# Design review: a minibinder against a Muribaculaceae beta-lactamase

Target beta-lactamase sequence: MVMTRFAKCLFKTAFVVLWQLLVASCNGGRANADNDVYDLLRQDISGFVEKQHGKIGVAVITDRKDTLTVNNTPDFPLMSMFKLHQSIAICRNFGENGIGLDSVLNIKQCEMNKNTWSPMLKNNMDKDFLIPVSGLLEYILVHSDNNASNLLFNRVVSVAETDSIVASILPDRGFRLMYNEYEMLQDKSLSYKNVSSPLAYALMIDKLFTDSLMPHSMQAFVKQAMYNCETGMGRIAAPLADIPGVAFAHRTGSGYVNPQGEIIAVNDGGYVTLPSGQSYSIAVFVKDFAGTQDEAESVIAKISELVYNRLSELK

Starting minibinder sequence: MEELKKPMPFYIFDKNGKLTSYAVAYEDEDGKYKVKLYSPDQPKDEPEEEYTFDDEEEFYEFLMELG

Computed backbone of the complex, before any changes:
């Protein structure tokens, strides 16, 4: 009888210590196996990228917050990729000032450029119209509309304010916004001044999907518009399109051909959710590419395939 | 009243991007179109100006000239 009380105490103590040792051992082994997958993935991507006819930058952030980068320099031209920075900045500004996305702008035909990509202009030919800011955000995020982007910069939150607001959420910055779409159209060389590292872009996506950056309804709206984005489906999305249960939200950018005959930018960045519930943020920038747009998109698609295959090995 | 009409808020900025006024446009319970203009620098519940239209086209034309 006396033995029972003392034996129960020793048994409980030994059981707790054994359980803690087992947990520590399992966690250590998993961390080492994950590092091997990331190292192999980095080697796969680096080996592929080195053979390509341009500078290619890659960043991946896993749902465990591990990062992988190749050519992570802050000099990749963003092109329309900055429309995500623009959307985040507007939503943060509106949240701080109690302004809703249902705020209406009165748009005059004379405020729009007929010589730029604009489904909004095509839908409103020869008339002035009213549109809520949410409609303008949809045009820039889903359709990459240049008139909607320029109107938002001119009327709501400037390029300089956008740069400052987004810099406040990225601890190392890693990007610079200087010019709007109209300015870059007038002098295409200015496109090289709106830049990001792949990691800065991937981190912005990671924060958008995993942190609280703005009022919940606005953040949900931006995410949904990125899921609906119709551009660049031959890039990151291409190897994912036939995989059941994969969700992908993204933004794209495409540049002009420079005097050297190179495409200055073919870009894609987004958030991938796998059927397992695993997720990752990915950014791929193709700079000064000596080839066709289809070839550059195939480069991005191959990198996306490599990332998917290796990260699907993690459990 | 059969249907609820959503008010349309307008935020009016100067050429430097500073908010200079706030407007709300809506259809009231009697089917009249109203526009109330407020100053952001004087946080009163009272509008600085109020406009009423019976005609939807005149209301829309007024909204196109705000700011």
């Amino acid at each position: 009888m006396v033995m029972t009380r003392f034996a129960k105490c020793l048994f409980k103590t030994a059981f707790v210590v054994l359980w803690q040792l087992l947990v520590a051992s399992c966690n250590g082994g998993r961390a080492n196996a994950d590092n091997d997958v990331y190292d192999l993935l980095r080697q796969d991507i680096s080996g592929f990228v080195e053979k390509q006819h341009g500078k290619i930058g890659v960043a991946v952030i896993t749902d465990r917050k591990d990062t992988l980068t190749v050519n992570n320099t802050p000099d990749f031209p963003l092109m329309s990729m900055f429309k995500l920075h623009q959307s985040i900045a507007i939503c943060r500004n509106f949240g701080e000032n109690g302004i809703g996305l249902d705020s209406v702008l009165n748009i005059k035909q004379c405020e729009m450029n007929k010589n730029t990509w604009s489904p909004m202009l095509k839908n409103n030919m020869d008339k002035d119209f009213l549109i809520p800011v949410s409609g303008l955000l949809e045009y820039i995020l889903v359709h990459s509309d240049n008139n909607a982007s320029n109107l938002l910069f001119n009327r709501v939150v400037s390029v300089a304010e956008t740069d400052s607001i987004v810099a406040s959420i990225l601890p190392d910055r890693g990007f610079r916004l200087m010019y709007n779409e109209y300015e870059m159209l007038q002098d295409k060389s200015l496109s090289y001044k709106n830049v990001s590292s792949p990691l800065a872009y991937a981190l912005m996506i990671d924060k958008l999907f995993t942190d609280s950056l703005m009022p919940h309804s606005m953040q949900a709206f931006v995410k949904q518009a990125m899921y609906n984005c119709e551009t660049g489906m031959g890039r990151i999305a291409a190897p994912l399109a036939d995989i059941p249960g994969v969700a992908f939200a993204h933004r794209t950018g495409s540049g002009y051909v420079n005097p050297q005959g190179e495409i200055i930018a073919v870009n894609d960045g987004g958030y991938v959710t796998l059927p397992s519930g695993q997720s990752y943020s990915i950014a791929v920038f193709v700079k000064d590419f000596a080839g066709t747009q289809d070839e550059a998109e195939s480069v991005i698609a191959k990198i996306s395939e490599l990332v998917y295959n290796r990260l699907s090995e993690l459990k | 009243m059969e249907e609820l009409k959503k008010p349309m808020p307008f935020y009016i900025f100067d050429k430097n991007g500073k908010l200079t006024s706030y407007a709300v446009a809506y259809e009231d319970e009697d089917g009249k179109y109203k526009v109330k203009l407020y100053s952001p620098d004087q946080p009163k519940d009272e509008p600085e100006e109020e406009y009423t239209f019976d005609d939807e086209e005149e209301f829309y034309e007024f909204l196109m000239e705000l700011g």

All structures and binding effects described here are computed predictions, and none has been measured.

## 1. F10E

Against the starting design, the first reference, F10E is strongly disfavored by the calculation. F10, in the binder's first strand, rests against target V104 and L130, whereas the glutamate variant cannot be placed reliably. A charge probably suits this hydrophobic patch poorly, and F10 stays.

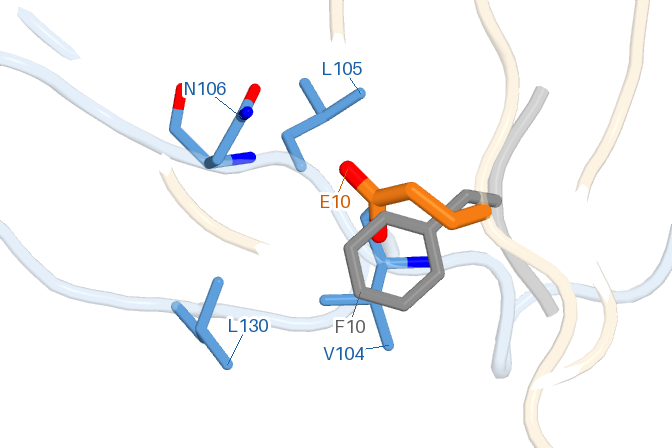
F10E overlaid on the reference pose, with the old side chain gray, the new one orange, and target V104, L105, N106 and L130 blue. In every panel, a dashed line is a polar contact in that particular model; the text follows the consensus of the predictions, so the two can differ.

## 2. F10W

F10W is predicted to diminish binding sharply. No dependable pose remains to preserve the contacts with target V104 and L130. Tryptophan is still aromatic, so its greater bulk or different shape may be the problem. The reference stands.

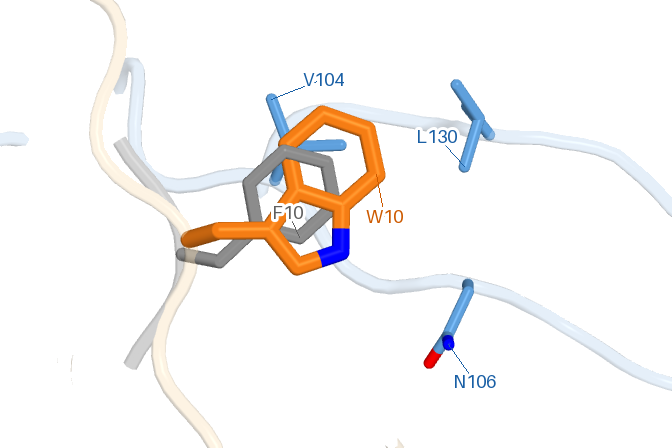
F10W overlaid on the reference pose, beside target V104, N106 and L130.

## 3. Y11R, L63K and L66D

Together, Y11R, L63K and L66D are predicted to be highly deleterious and are dropped. In the reference, binder Y11 lies against target I99 and S103, binder L63 touches target L130, and the backbones of binder L63 and L66 hydrogen-bond to target N106. The variant has no convincing pose. Charges at these largely nonpolar positions are a plausible cause, but no single replacement can be blamed.

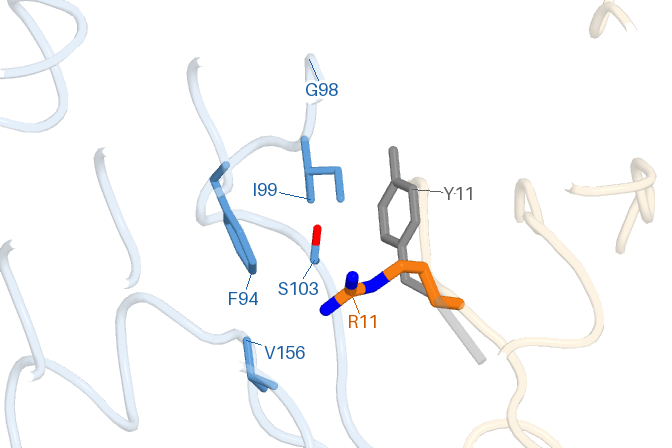
Y11R overlaid on the reference pose, near target F94, I99, S103 and V156.

## 4. L19Y

With L19Y, the modelled interface improves greatly. This binder loop position has no stable target contact as leucine, but tyrosine reaches target I99. Binder F13 also gains contact with target R155, and the backbone of binder G17 hydrogen-bonds to target N93. The larger ring appears to extend the interface and settle its neighbors. This variant becomes the reference.

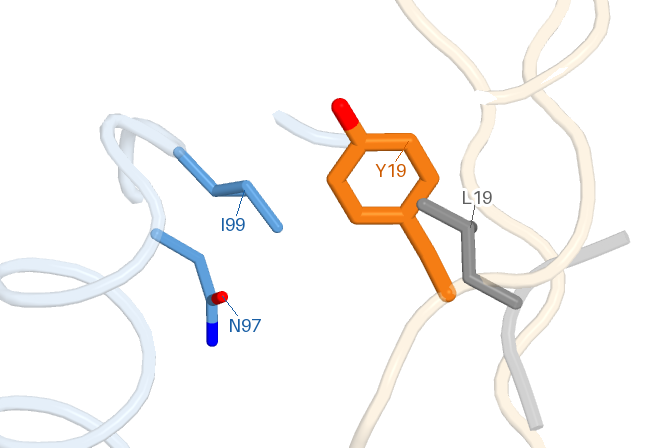
L19Y with target N97 and I99.

## 5. M8L and Y11Q

The pair M8L and Y11Q underperforms badly in silico and is not kept. In the reference, binder M8 covers target V104 and L130, while binder Y11 meets target I99 and S103. The variant cannot be positioned with confidence. Losing the ring at position 11 may matter, though this comparison cannot separate the replacements.

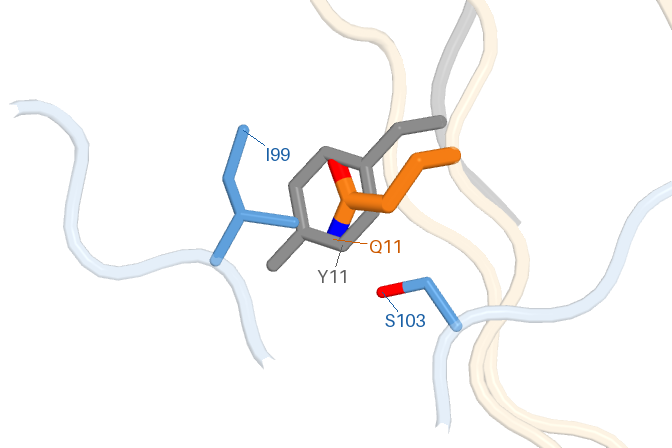
Y11Q with target I99 and S103.

## 6. Y60D

The modelled interface deteriorates severely with Y60D. From the binder's helix, Y60 leans on target L130 and hydrogen-bonds to the backbone of target D128, but aspartate holds no lasting contact. It is probably too short and polar to cover the leucine, and target D128 may repel it. Y60 stays.

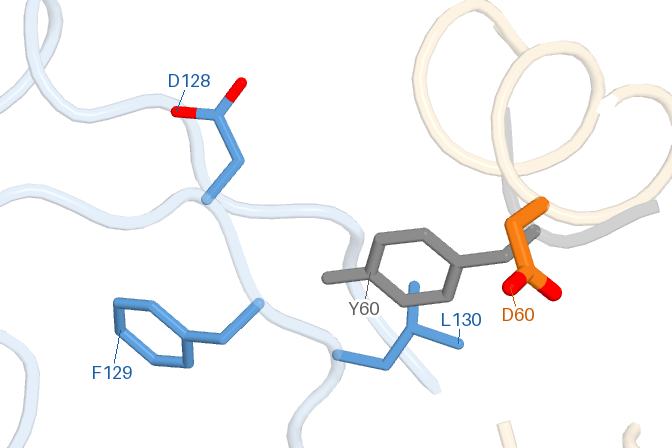
Y60D with target D128, F129 and L130.

## 7. Y11H and G17S

Combining Y11H and G17S is predicted to boost binding. Histidine keeps tyrosine's contacts with target I99 and S103 and adds a hydrogen bond to the latter. Serine trades glycine's backbone hydrogen bond to target N93 for hydrogen bonds to the backbone and side chain of target S158, plus contact with target E161. These polar gains seem to outweigh the loss of contact between binder F13 and target R155, and between binder L63 and target L130. Both replacements enter the reference, with their separate contributions unresolved.

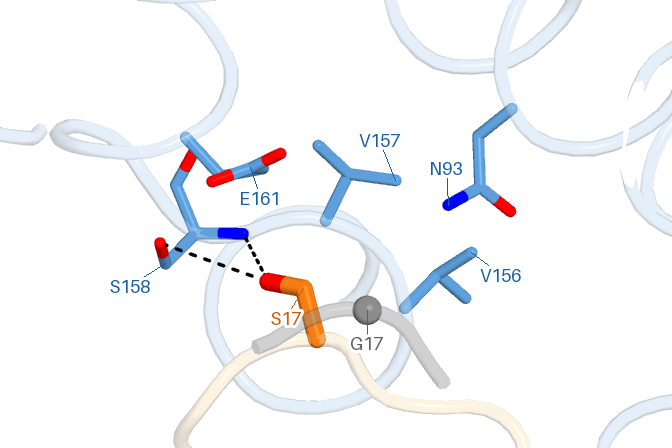
G17S with target N93, S158 and E161.

## 8. E3L, P9T and Q42A

The variant with E3L, P9T and Q42A outperforms the reference in silico and replaces it. Binder L3 reaches target L130, where glutamate makes no stable contact. Binder T9 keeps proline's backbone pairing with target V104 but loses its contact with target D102, and position 42 remains off the interface. Binder Y60 also regains its hydrogen bond to the backbone of target D128. Extra hydrophobic cover of target L130 could explain the gain, but no replacement is tested alone.

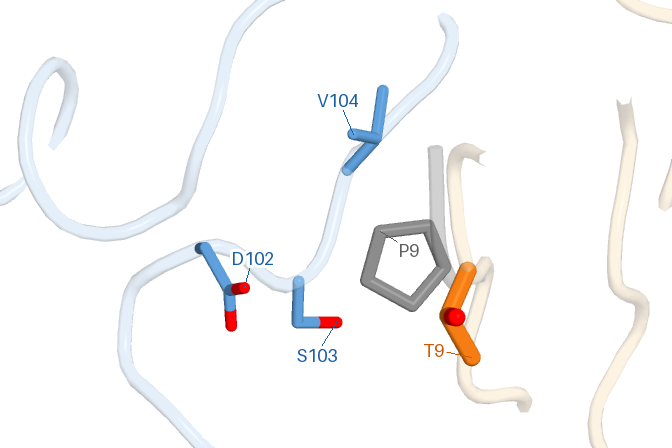
P9T with target D102, S103 and V104.

## 9. I12Q, E27L and K44E

I12Q, E27L and K44E are predicted to be neutral as a set. None of these binder positions engages the target steadily, before or after. A backbone hydrogen bond appears between binder S17 and target N93 without evident benefit, and the reference is unchanged.

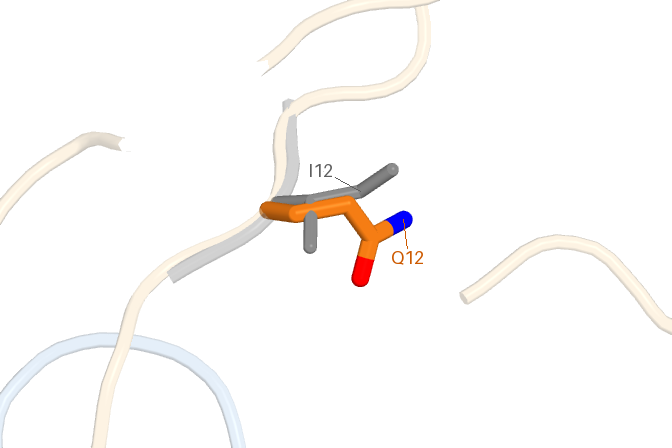
I12Q, with no target residue close enough to draw.

## 10. E50I

The calculation is essentially indifferent to E50I. Neither side chain at this position in the binder's fourth strand has a persistent target contact, which likely explains the result. E50 stays.

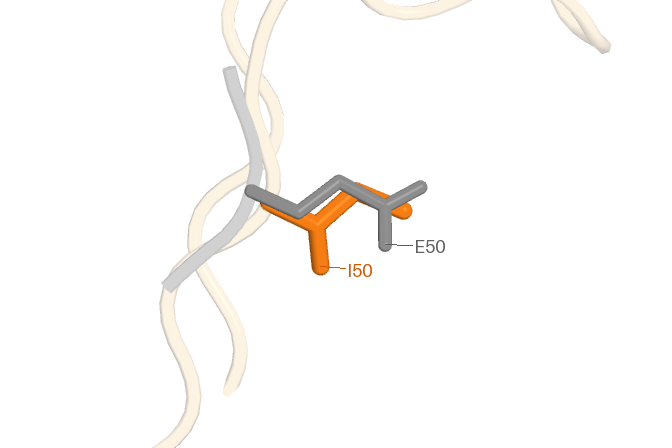
E50I, with no target residue close enough to draw.

## 11. Y60F

Y60F performs about as well as the reference in silico. Phenylalanine gives up the hydrogen bond to the backbone of target D128 but lies against that residue and target L130. Read alongside Y60D, this suggests that the ring matters much more than the hydroxyl. The reference keeps Y60.

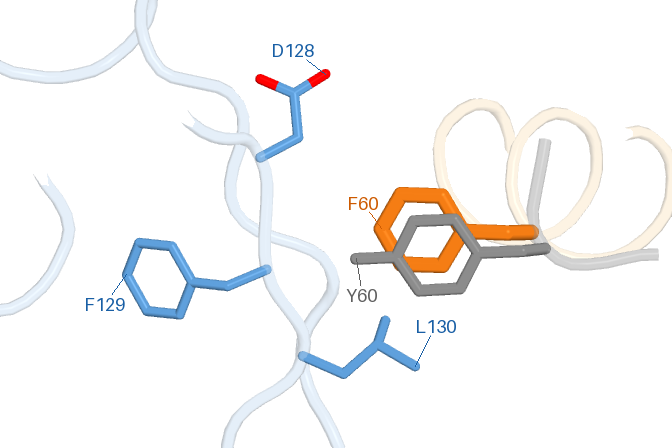
Y60F with target D128, F129 and L130.

## 12. M8L, E57D and E65N

Predicted binding barely changes with M8L, E57D and E65N, and none is adopted. Binder position 8 keeps target V104 but loses target L130, while position 57 stays out of contact. Binder E65's salt bridge to target K108 becomes a hydrogen bond from asparagine, so a neutral polar partner may suffice there.

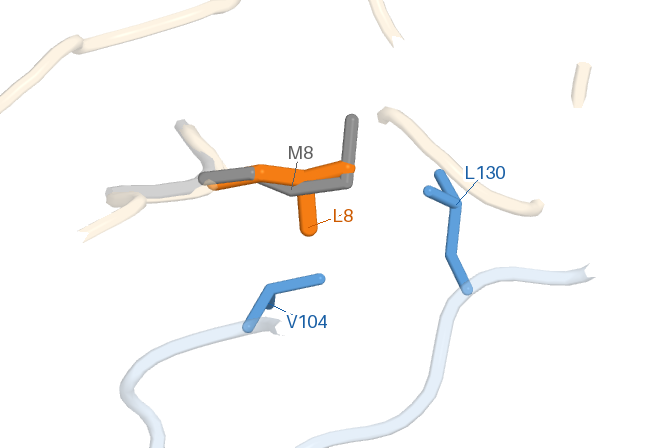
M8L with target V104 and L130.

## 13. M8L and E61D

M8L with E61D is neither favored nor disfavored by the calculation, so the reference stands. Leucine again retains target V104 without reaching L130, and binder position 61 engages the target with neither side chain. This tolerance points to Y11Q as the likelier cause of the loss in variant 5, although the background sequence differs.

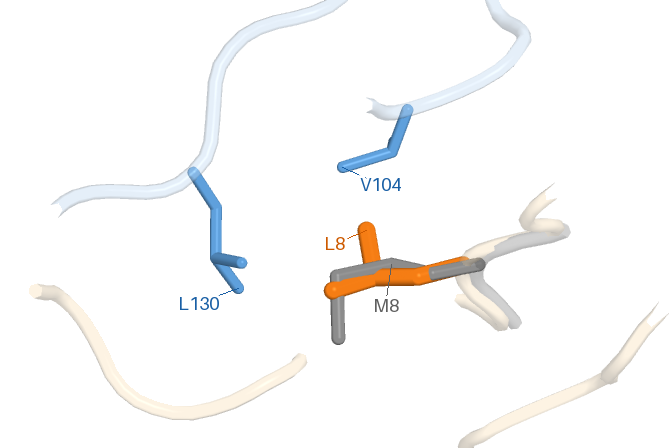
M8L beside target V104 and L130.

## 14. S17G

The reversion S17G is predicted to be deleterious. Glycine recovers the backbone hydrogen bond to target N93 but forfeits serine's interactions with target S158 and E161. This isolates a contribution from binder S17, probably through its hydroxyl, while leaving open whether Y11H helps by itself. S17 is retained.

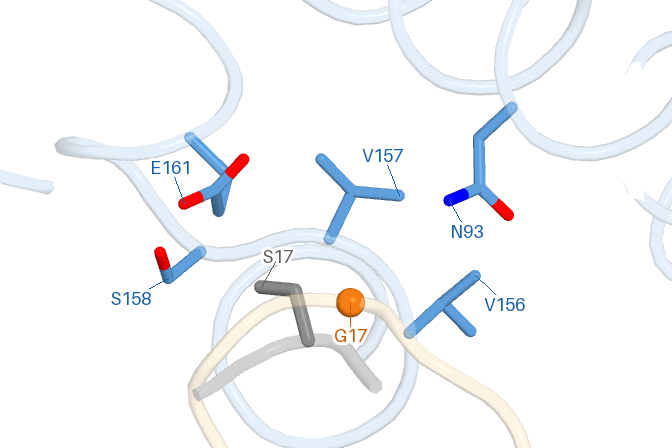
S17G with target N93, S158 and E161.

## 15. F10I, F13K and M64S

The calculation heavily disfavors the combination of F10I, F13K and M64S, which is discarded. In the reference, binder F10 covers target V104 and L130, and binder F13 sits against target F94, I99 and V156. Binder M64 spans target N106, I107, D128, F129 and L130, with a backbone hydrogen bond to N106. The variant yields no trustworthy pose, plausibly because so much hydrophobic packing changes at once. Individual effects remain unknown.

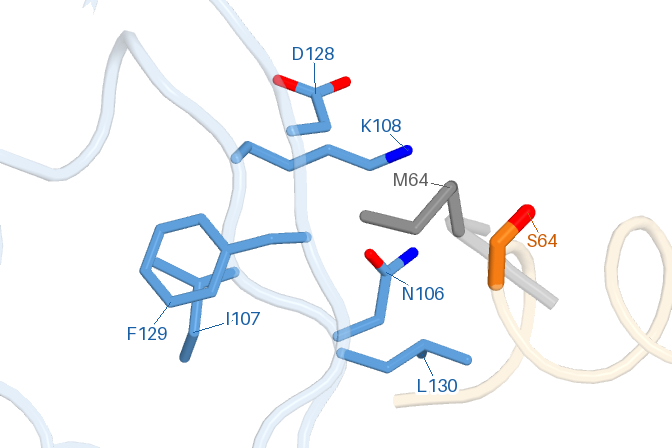
M64S with target N106, I107, K108, D128, F129 and L130.

## 16. H11L

H11L is predicted to diminish binding greatly. Leucine still touches target I99 and S103, and adds contact with target F94 and backbone pairing with target V104, but the hydrogen bond to S103 disappears. Binder F13 also loses target F94 and I99, and binder M8 loses target L130. New contacts from binder F13 to target R155 and from binder S17 to the backbone of target N154 evidently do not compensate. The branched side chain may displace F13 where a flat ring does not. H11 stays.

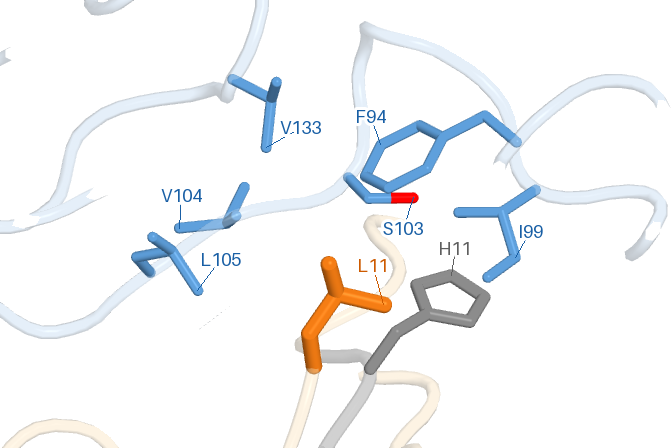
H11L with target F94, I99, S103 and V104.

## 17. M8L and E46Q

M8L with E46Q is on a par with the reference in silico and is not carried forward. Leucine once more holds target V104 while losing L130, and binder loop position 46 remains off the interface. Other binder residues probably cover target L130 well enough.

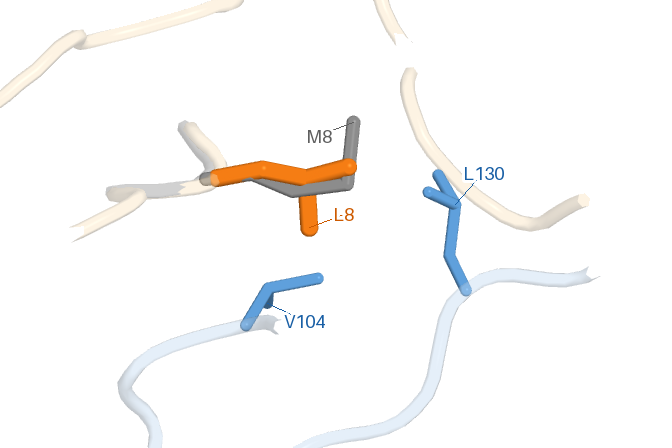
M8L next to target V104 and L130.

## The resulting design and what the target wants

The best design is variant 8, which carries E3L, P9T, Y11H, G17S, L19Y and Q42A. It far outperforms the starting design in silico, and its interface is predicted with confidence.

Final sequence: MELLKKPMTFHIFDKNSKYTSYAVAYEDEDGKYKVKLYSPDAPKDEPEEEYTFDDEEEFYEFLMELG

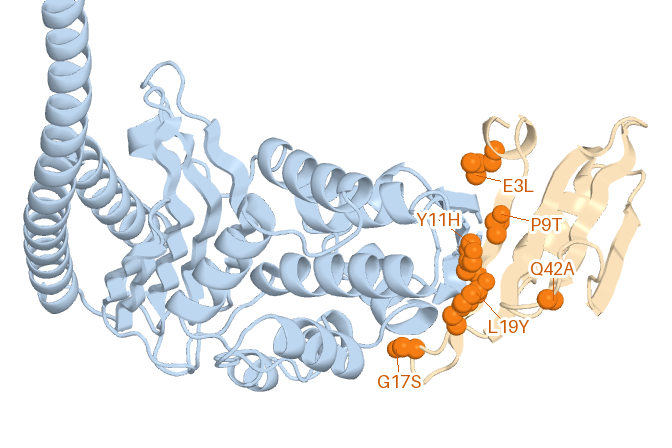
The final complex, with the target pale blue, the binder pale orange, and side chains that differ from the start as orange spheres.

The predictions favor a binder strand that pairs with the backbone of target V104 through position 9, with hydrophobic cover over target V104 and L130. Binder F10 and an aromatic ring at position 60 appear central, joined by L3, M64 and either methionine or leucine at position 8. The end of the binder's helix offers backbone hydrogen bonds to target N106 and an acidic or neutral polar partner for target K108.

Around target I99, the favored arrangement is a group of binder rings: histidine or tyrosine at 11, F13 against target F94 and V156, and Y19 against target N97. Beside them, serine at binder position 17 is preferred to glycine and hydrogen-bonds to target S158.

The calculations argue against glutamate or tryptophan at binder position 10, leucine at 11 and aspartate at 60. They also disfavor combinations that put arginine or glutamine at 11, or that make several hydrophobic interface residues polar at once. Variants that change only positions away from the interface bring no predicted gain.